# Nanobody substitutions against a bacterial nitroreductase

Target nitroreductase: MGPQSRADLARALAPLAAHQPDPGKAARVLSKLTAPPLTILVLSVPIPGHKVPEWEQQLSAGAVCMNLEHAANALGYTASWITDWYSYDPEALALYEVRAGERVAGFIHIGTLAEPPLERPRPDVAALTTWRD

Starting nanobody, numbered sequentially along the chain: QVQLQESGGGLVQAGGSLRLSCAASGISISNKIAAWYRQTPGKQRERIAIITSTNFALYVDSVKGRFTISRDDAKNTMYLQMNSLIPEDTAVYYCNLIDIVDGEYYEFWGRGTQVTVSS

In silico complex, binder last:
């Protein structure tokens, strides 16, 4: 997704933000959609009845998002994996041509190192990890 | 029974204009998402225009500035005004309506109308 298509998309999404639980915040987060020079929209497109269970197919879409971030960093770019209200809103999904049974896995925003990303909170790994022999 | 019926297609010279209509029955177009798609032989059907429930319109670059999507809720009809037509616009054109009920969306399609642009 280039800058022009994201600008068009943000303009289409702006009226929909008014119907979200926090309309002011919903409108403000749209600026993240237009800021970077490149955005990759990743979709989870599971195949019903496939021998691979649907949950594992969805996990694979998450792995794609993470690998895109690593690949961008390895090439000297910054990357952010973002979701927000417009990743779930049914009318927003129609704008991205997301079909029944598909889901947005994330928007991967790729940019330069001109502004380093903010540090995000991290979970307590020890509290979430159980060791078994 | 929901039905969408396209009309207004046909043969036109390059540089000419056509207005496609899509009449809906069995469903109201008010507050729904409407779109026009086209399909050329050997290619996948592509969305060329969409109008949101709030009447905001988006277009693909290849038709932007030449095509205009609109609707008339009183006539339960949506339109595609196609100006400055070129041979590459030759395709079957389909109207599409999306209804969102309880977070699920349902798609309805017309049968298509042929547009042929001669050089």
């Amino acid at each position: 997704m280039g800058p022009q298509s994201r600008a068009d998309l943000a303009r289409a999404l702006a009226p929909l933000a008014a119907h979200q639980p926090d309309p002011g915040k919903a409108a403000r987060v749209l600026s993240k959609l237009t800021a970077p020079p490149l955005t990759i929209l990743v979709l989870s497109v599971p195949i019903p009845g496939h021998k691979v269970p649907e949950w594992e197919q969805q996990l694979s879409a998450g792995a794609v998002c993470m690998n895109l971030e690593h690949a961008a960093n390895a090439l000297g770019y910054t990357a952010s994996w973002i979701t927000d209200w417009y990743s779930y809103d049914p009318e927003a999904l129609a704008l991205y041509e997301v079909r029944a049974g598909e889901r947005v896995a994330g928007f991967i925003h790729i940019g330069t190192l001109a502004e380093p990303p903010l540090e995000r909170p991290r979970p307590d790994v020890a509290a979430l990890t159980t060791w078994r022999d | 029974q929901v039905q969408l019926q396209e009309s207004g297609g046909g043969l036109v010279q390059a540089g000419g204009s056509l207005r496609l209509s899509c009449a809906a029955s069995g469903i109201s177009i008010s507050n729904k998402i409407a779109a026009w798609y086209r399909q050329t032989p050997g290619k996948q059907r592509e969305r060329i225009a969409i109008i949101t429930s709030t009447n905001f319109a988006l277009y693909v670059d290849s038709v932007k500035g030449r095509f205009t999507i609109s609707r008339d809720d009183a006539k339960n009809t949506m339109y595609l005004q196609m100006n400055s037509l070129i041979p590459e616009d030759t395709a079957v054109y389909y109207c599409n309506l999306i209804d969102i009920v309880d977070g699920e969306y349902y798609e309805f399609w017309g049968r298509g109308t042929q547009v042929t642009v001669s050089s």

All structures and binding effects here are computed predictions, with no experimental measurements behind them.

## Variant 1: F56D + E107D

Q: In the starting nanobody, our first reference, F56 in CDR2 rests against target R11 and A12, and E107 in CDR3 forms a salt bridge with target R99. How does F56D + E107D look for binding?

A: Poor; predicted binding deteriorates. D56 touches target P15 instead, and D107 has no lasting contact. Aspartate may be too short to reach R99 and too polar to replace the ring. The reference stays.

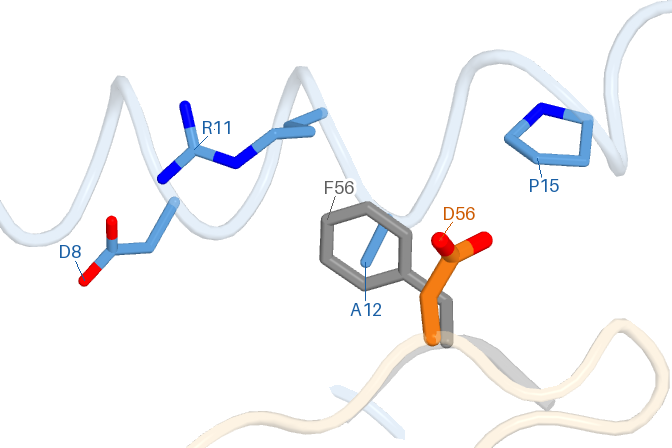
F56D beside target D8, R11, A12 and P15, with the old side chain gray, the new one orange and target residues blue. These views use one predicted model apiece and draw its polar contacts as dashes; the text goes by what most predictions agree on, which may be fewer bonds.

## Variant 2: F56W + E107D

Q: The same positions change, F56 on target R11 and A12 and E107 paired with target R99. With F56W + E107D, is binding tightened or loosened?

A: Greatly loosened, by the look of the prediction, which finds no reliable placement for the nanobody. Only position 56 differs from variant 1, so the bulky tryptophan seems less well tolerated than aspartate in this setting.

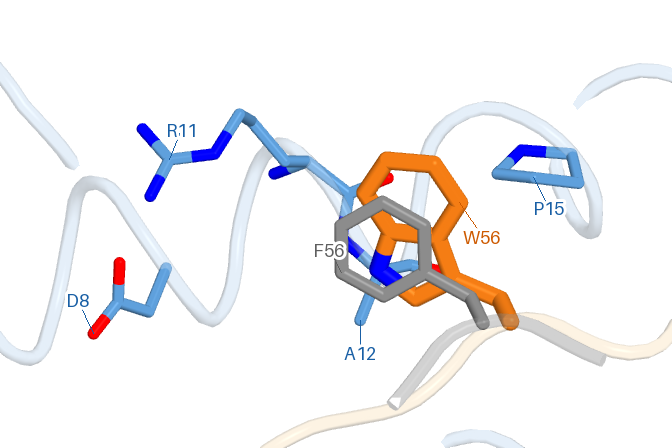
F56W with target D8, R11, A12 and P15.

## Variant 3: F56L + I98A

Q: F56 lies on the target helix carrying R11 and A12, while I98 in CDR3 only grazes target A94. What is the expected binding outcome of F56L + I98A?

A: Probably much diminished binding, with no dependable model of the complex. Both substitutions remove hydrophobic bulk, but the contacts do not show which matters.

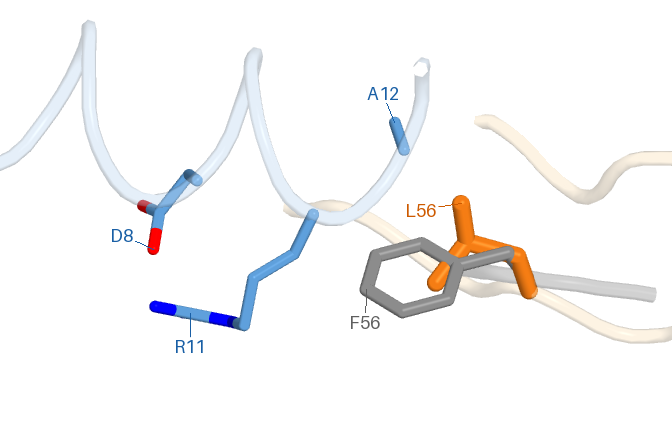
F56L, laid onto the reference's pose, with target D8, R11 and A12.

## Variant 4: S53Y + F56I + I98R

Q: S53 in CDR2 hydrogen-bonds to target E91 through both backbone and side chain. F56 contacts target R11 and A12, and I98 brushes target A94. How does S53Y + F56I + I98R look for binding?

A: Very poor; predicted binding deteriorates sharply, and the docking is uncertain. Tyrosine probably cannot hold its hydroxyl where serine does, though the other substitutions may also contribute.

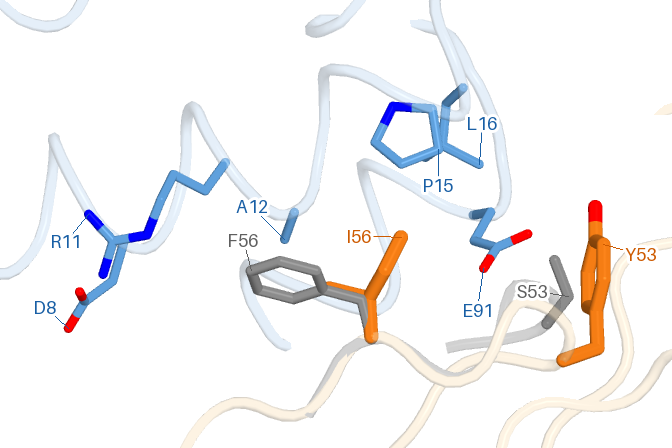
F56I and S53Y, laid onto the reference's pose, with target D8, R11, A12, P15, L16 and E91.

## Variant 5: L58V + E107D

Q: L58 in CDR2 sits against target D8 and A12, and E107 pairs with target R99. With L58V + E107D, is binding tightened or loosened?

A: Loosened a great deal, going by the prediction, with no trustworthy binding mode. Both side chains keep their character but get shorter, so lost reach is a plausible cause.

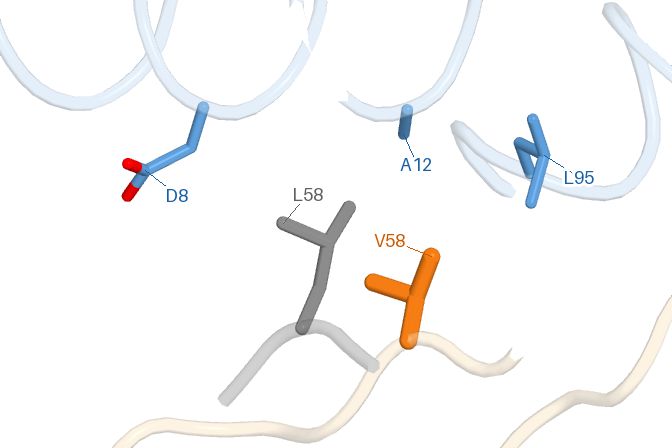
L58V with target D8, A12 and L95.

## Variant 6: F56W + I100L + G103M

Q: F56 contacts target R11 and A12. In CDR3, I100 leans on target P90 and E91, and G103 skims P90. What is the expected binding outcome of F56W + I100L + G103M?

A: Probably far weaker binding, and the complex cannot be modelled with confidence. Tryptophan again accompanies a large loss, but reshaping CDR3 beside P90 could matter too.

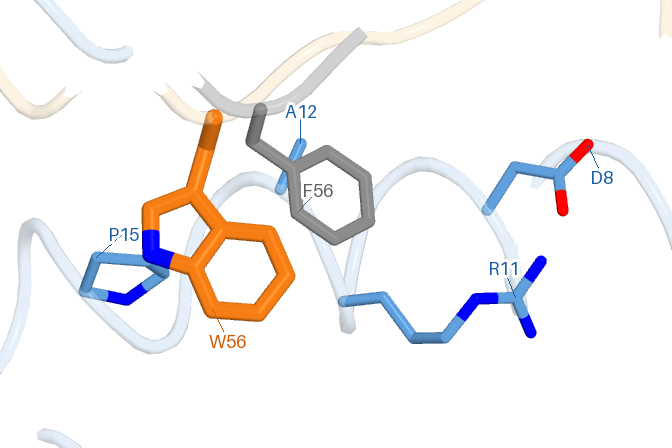
F56W among target D8, R11, A12 and P15.

## Variant 7: F56L + I98M

Q: F56 covers target R11 and A12, and I98 lies at the edge of contact with target A94. How does F56L + I98M look for binding?

A: Very poor; predicted binding falls steeply, with no convincing placement. Keeping a large hydrophobic residue at 98 does not rescue variant 3. Either leucine fits badly at 56 or isoleucine matters at 98. The starting design remains the reference.

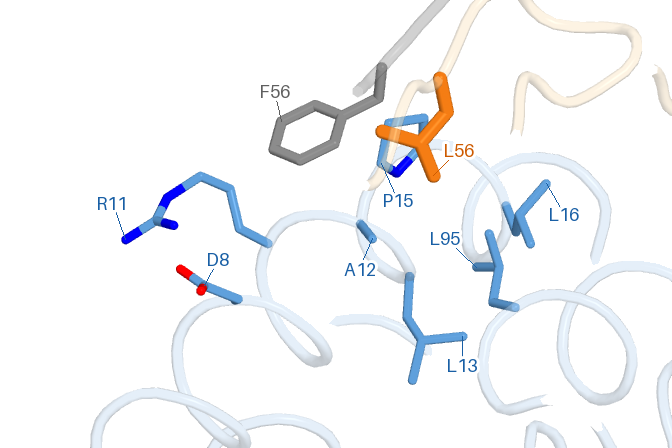
F56L with target D8, R11, A12, L13, P15, L16 and L95.

## Variant 8: T52S + F56V + G103N

Q: T52 in CDR2 lightly touches target E91 and L95, F56 rests on target R11 and A12, and G103 grazes target P90. With T52S + F56V + G103N, is binding tightened or loosened?

A: Tightened, by the look of the model. S52 settles against L95, V56 against A12 and N103 against P90. Smaller side chains may let CDR2 seat more closely while asparagine fills space that glycine leaves empty, but their contributions cannot be separated. This variant becomes the reference.

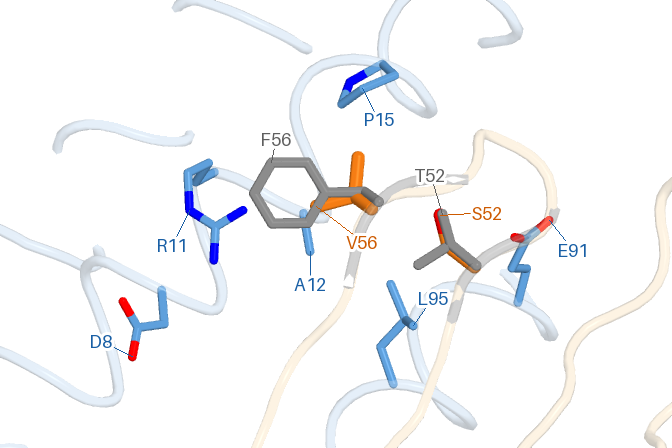
F56V and T52S with target D8, R11, A12, P15, E91 and L95.

## Variant 9: I33N + S52T

Q: I33 in CDR1 lies against target E91, and S52 against target L95. What is the expected binding outcome of I33N + S52T?

A: Probably much diminished binding, with no reliable docked structure. Asparagine may suit the nonpolar stem of E91 poorly, and threonine's restored methyl group may hinder the fit at L95. The reference stays.

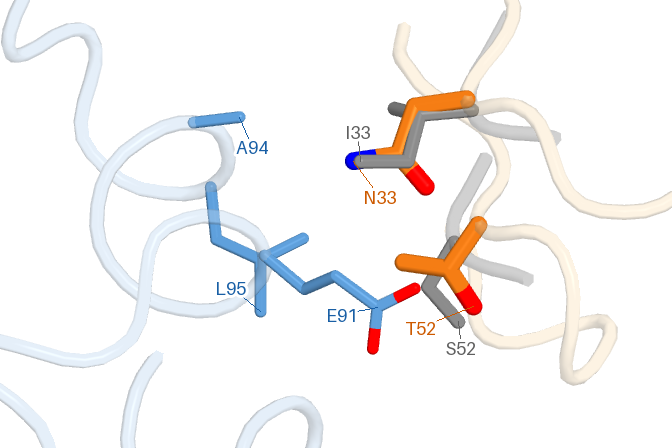
I33N and S52T with target E91, A94 and L95.

## Variant 10: I33L + T54K + V56I

Q: I33 contacts target E91. In CDR2, T54 meets target P15 and V56 meets target A12. How does I33L + T54K + V56I look for binding?

A: Unremarkable, with predicted binding about unchanged. L33 adds target L95, K54 keeps P15 and hydrogen-bonds to target H19, and I56 spans target R11, A12 and P15. The extra contacts bring no clear gain, perhaps because immobilizing a long lysine has its own cost. Isoleucine at 56, also present in variant 4, is tolerated here. The reference stays.

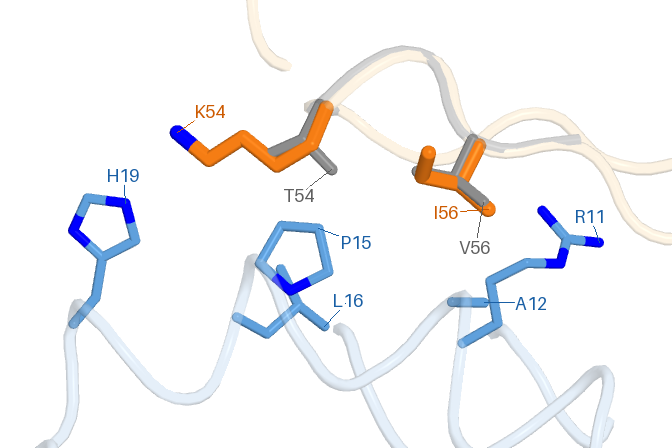
T54K and V56I with target R11, A12, P15, L16 and H19.

## Variant 11: I50W + Y105I + E107Q

Q: In the current reference, I50 in CDR2 presses on target L95, Y105 in CDR3 rests on target A94, and E107 makes no lasting contact. With I50W + Y105I + E107Q, is binding tightened or loosened?

A: Loosened, to judge by the prediction. W50 only grazes L95, I105 skims target P90, L93, A94 and V98, and Q107 brushes target R99. Binder I33 gains A94 and L95, and binder Y37 hydrogen-bonds to target E97, but binder L58 loses target A12. These shifts suggest that the nanobody tilts, possibly to accommodate tryptophan. The reference stays.

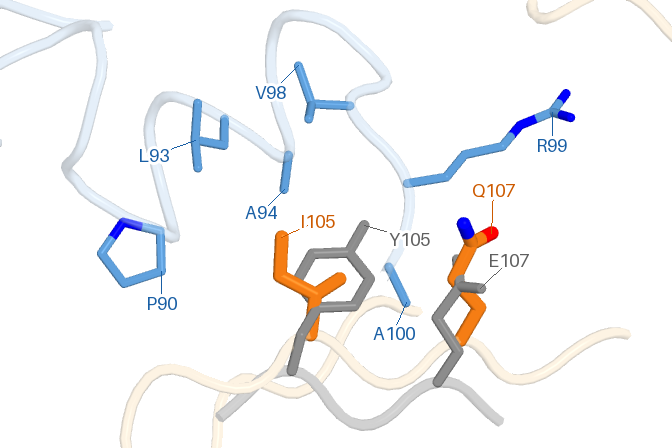
Y105I and E107Q with target P90, L93, A94, V98, R99 and A100.

## Variant 12: I33P + T54A

Q: I33 sits against target E91, and T54 against target P15. What is the expected binding outcome of I33P + T54A?

A: Probably improved binding. P33 and A54 keep the same partners, so the contacts do not explain the gain. Proline might steady the end of CDR1, and alanine might suit the nonpolar ring of P15. Both are carried into the new reference.

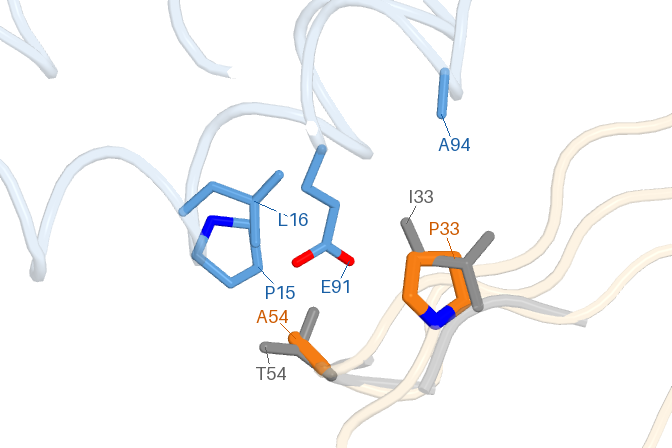
T54A and I33P with target P15, L16, E91 and A94.

## Variant 13: I29V + Y105I

Q: I29 in CDR1 has no persistent target contact, and Y105 now only brushes target P90 and V98. How does I29V + Y105I look for binding?

A: Unremarkable, with little change in predicted binding. V29 stays out of the interface, while I105 rests on P90. One modest contact seems to replace a couple of glancing ones, and the reference stays.

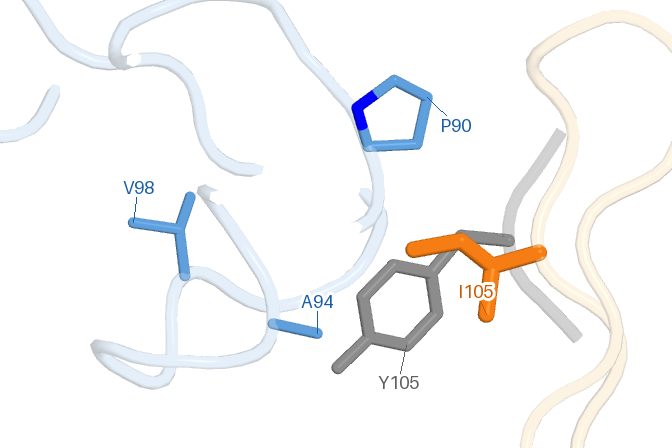
Y105I with target P90, A94 and V98.

## Variant 14: N31K + Y105I

Q: N31 in CDR1 makes no lasting contact with the target, and Y105 grazes target P90 and V98. With N31K + Y105I, is binding tightened or loosened?

A: Seemingly neither, in the prediction. K31 finds no partner, and I105 again meets P90. The repeated tolerance of Y105I hints that variant 11 suffers more from I50W or E107Q, although its reference differs. Neither substitution is kept.

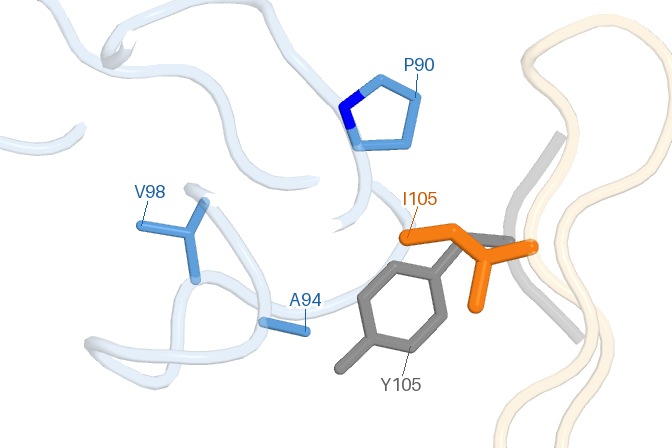
Y105I beside target P90, A94 and V98.

## Variant 15: I100E + Y105S

Q: Binder I100 lies against target P90 and E91, and Y105 lightly touches target P90 and V98. What is the expected binding outcome of I100E + Y105S?

A: Probably much diminished binding. E100 keeps both partners and hydrogen-bonds to the backbone of E91, but brings its negative charge close to E91's own. S105 only skims P90, and binder N103 loses its contact there. Charge repulsion is a likely cause, though the loss of bulk at 105 may add to it. The reference stays.

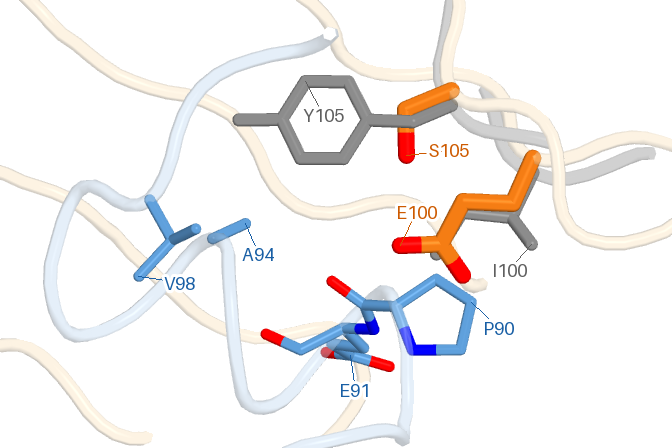
I100E and Y105S with target P90, E91, A94 and V98.

## The final design

Variant 12 is the best overall, carrying I33P + T52S + T54A + F56V + G103N. Its predicted binding is far better than that of the starting design, and its modelled interface is moderately confident.

Final nanobody: QVQLQESGGGLVQAGGSLRLSCAASGISISNKPAAWYRQTPGKQRERIAIISSANVALYVDSVKGRFTISRDDAKNTMYLQMNSLIPEDTAVYYCNLIDIVDNEYYEFWGRGTQVTVSS

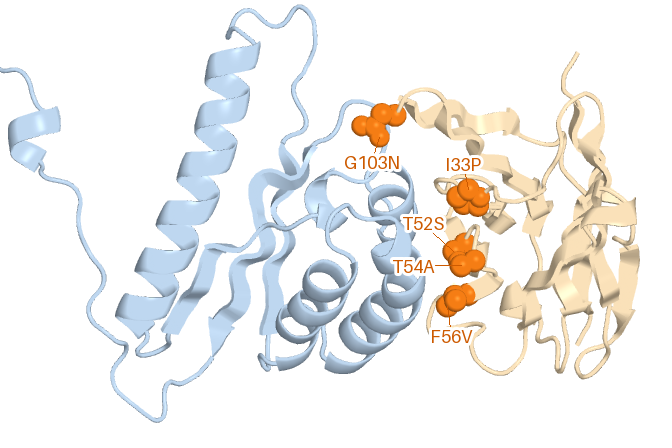
The final complex, with the target pale blue, the binder pale orange and side chains that differ from the start as orange spheres.

## What this target wants from a binder

On the target helix running through D8 to P15, the predictions favor compact nonpolar side chains in CDR2. Binder A54 meets P15, V56 meets R11 and A12, and L58 bridges D8, A12 and L95 of the other contacted helix. The backbone of binder A57 hydrogen-bonds to R11, and framework K64 supplies a positive partner for D8.

Around target P90 to L95, they favor close-fitting, uncharged residues: binder I50 on L95 with a small serine nearby at 52, P33 on E91, I100 on P90 and E91, N103 on P90, and S53 hydrogen-bonding to E91. Framework R47 binds the backbone of target A94 and L95 and lies against E97. In the target's following loop, R99 takes a hydrogen bond from binder Y37 and a salt bridge from E107, though that bridge is not present in every model. Binder positions 29, 31 and 105 tolerate some change without predicted gain.

The predictions argue against a negative charge beside target E91, bulky aromatics at binder 50, 53 or 56, leucine or aspartate at 56, asparagine at 33, and shortening L58 or E107. Every substitution is tested alongside others, so these warnings are inferences from combinations.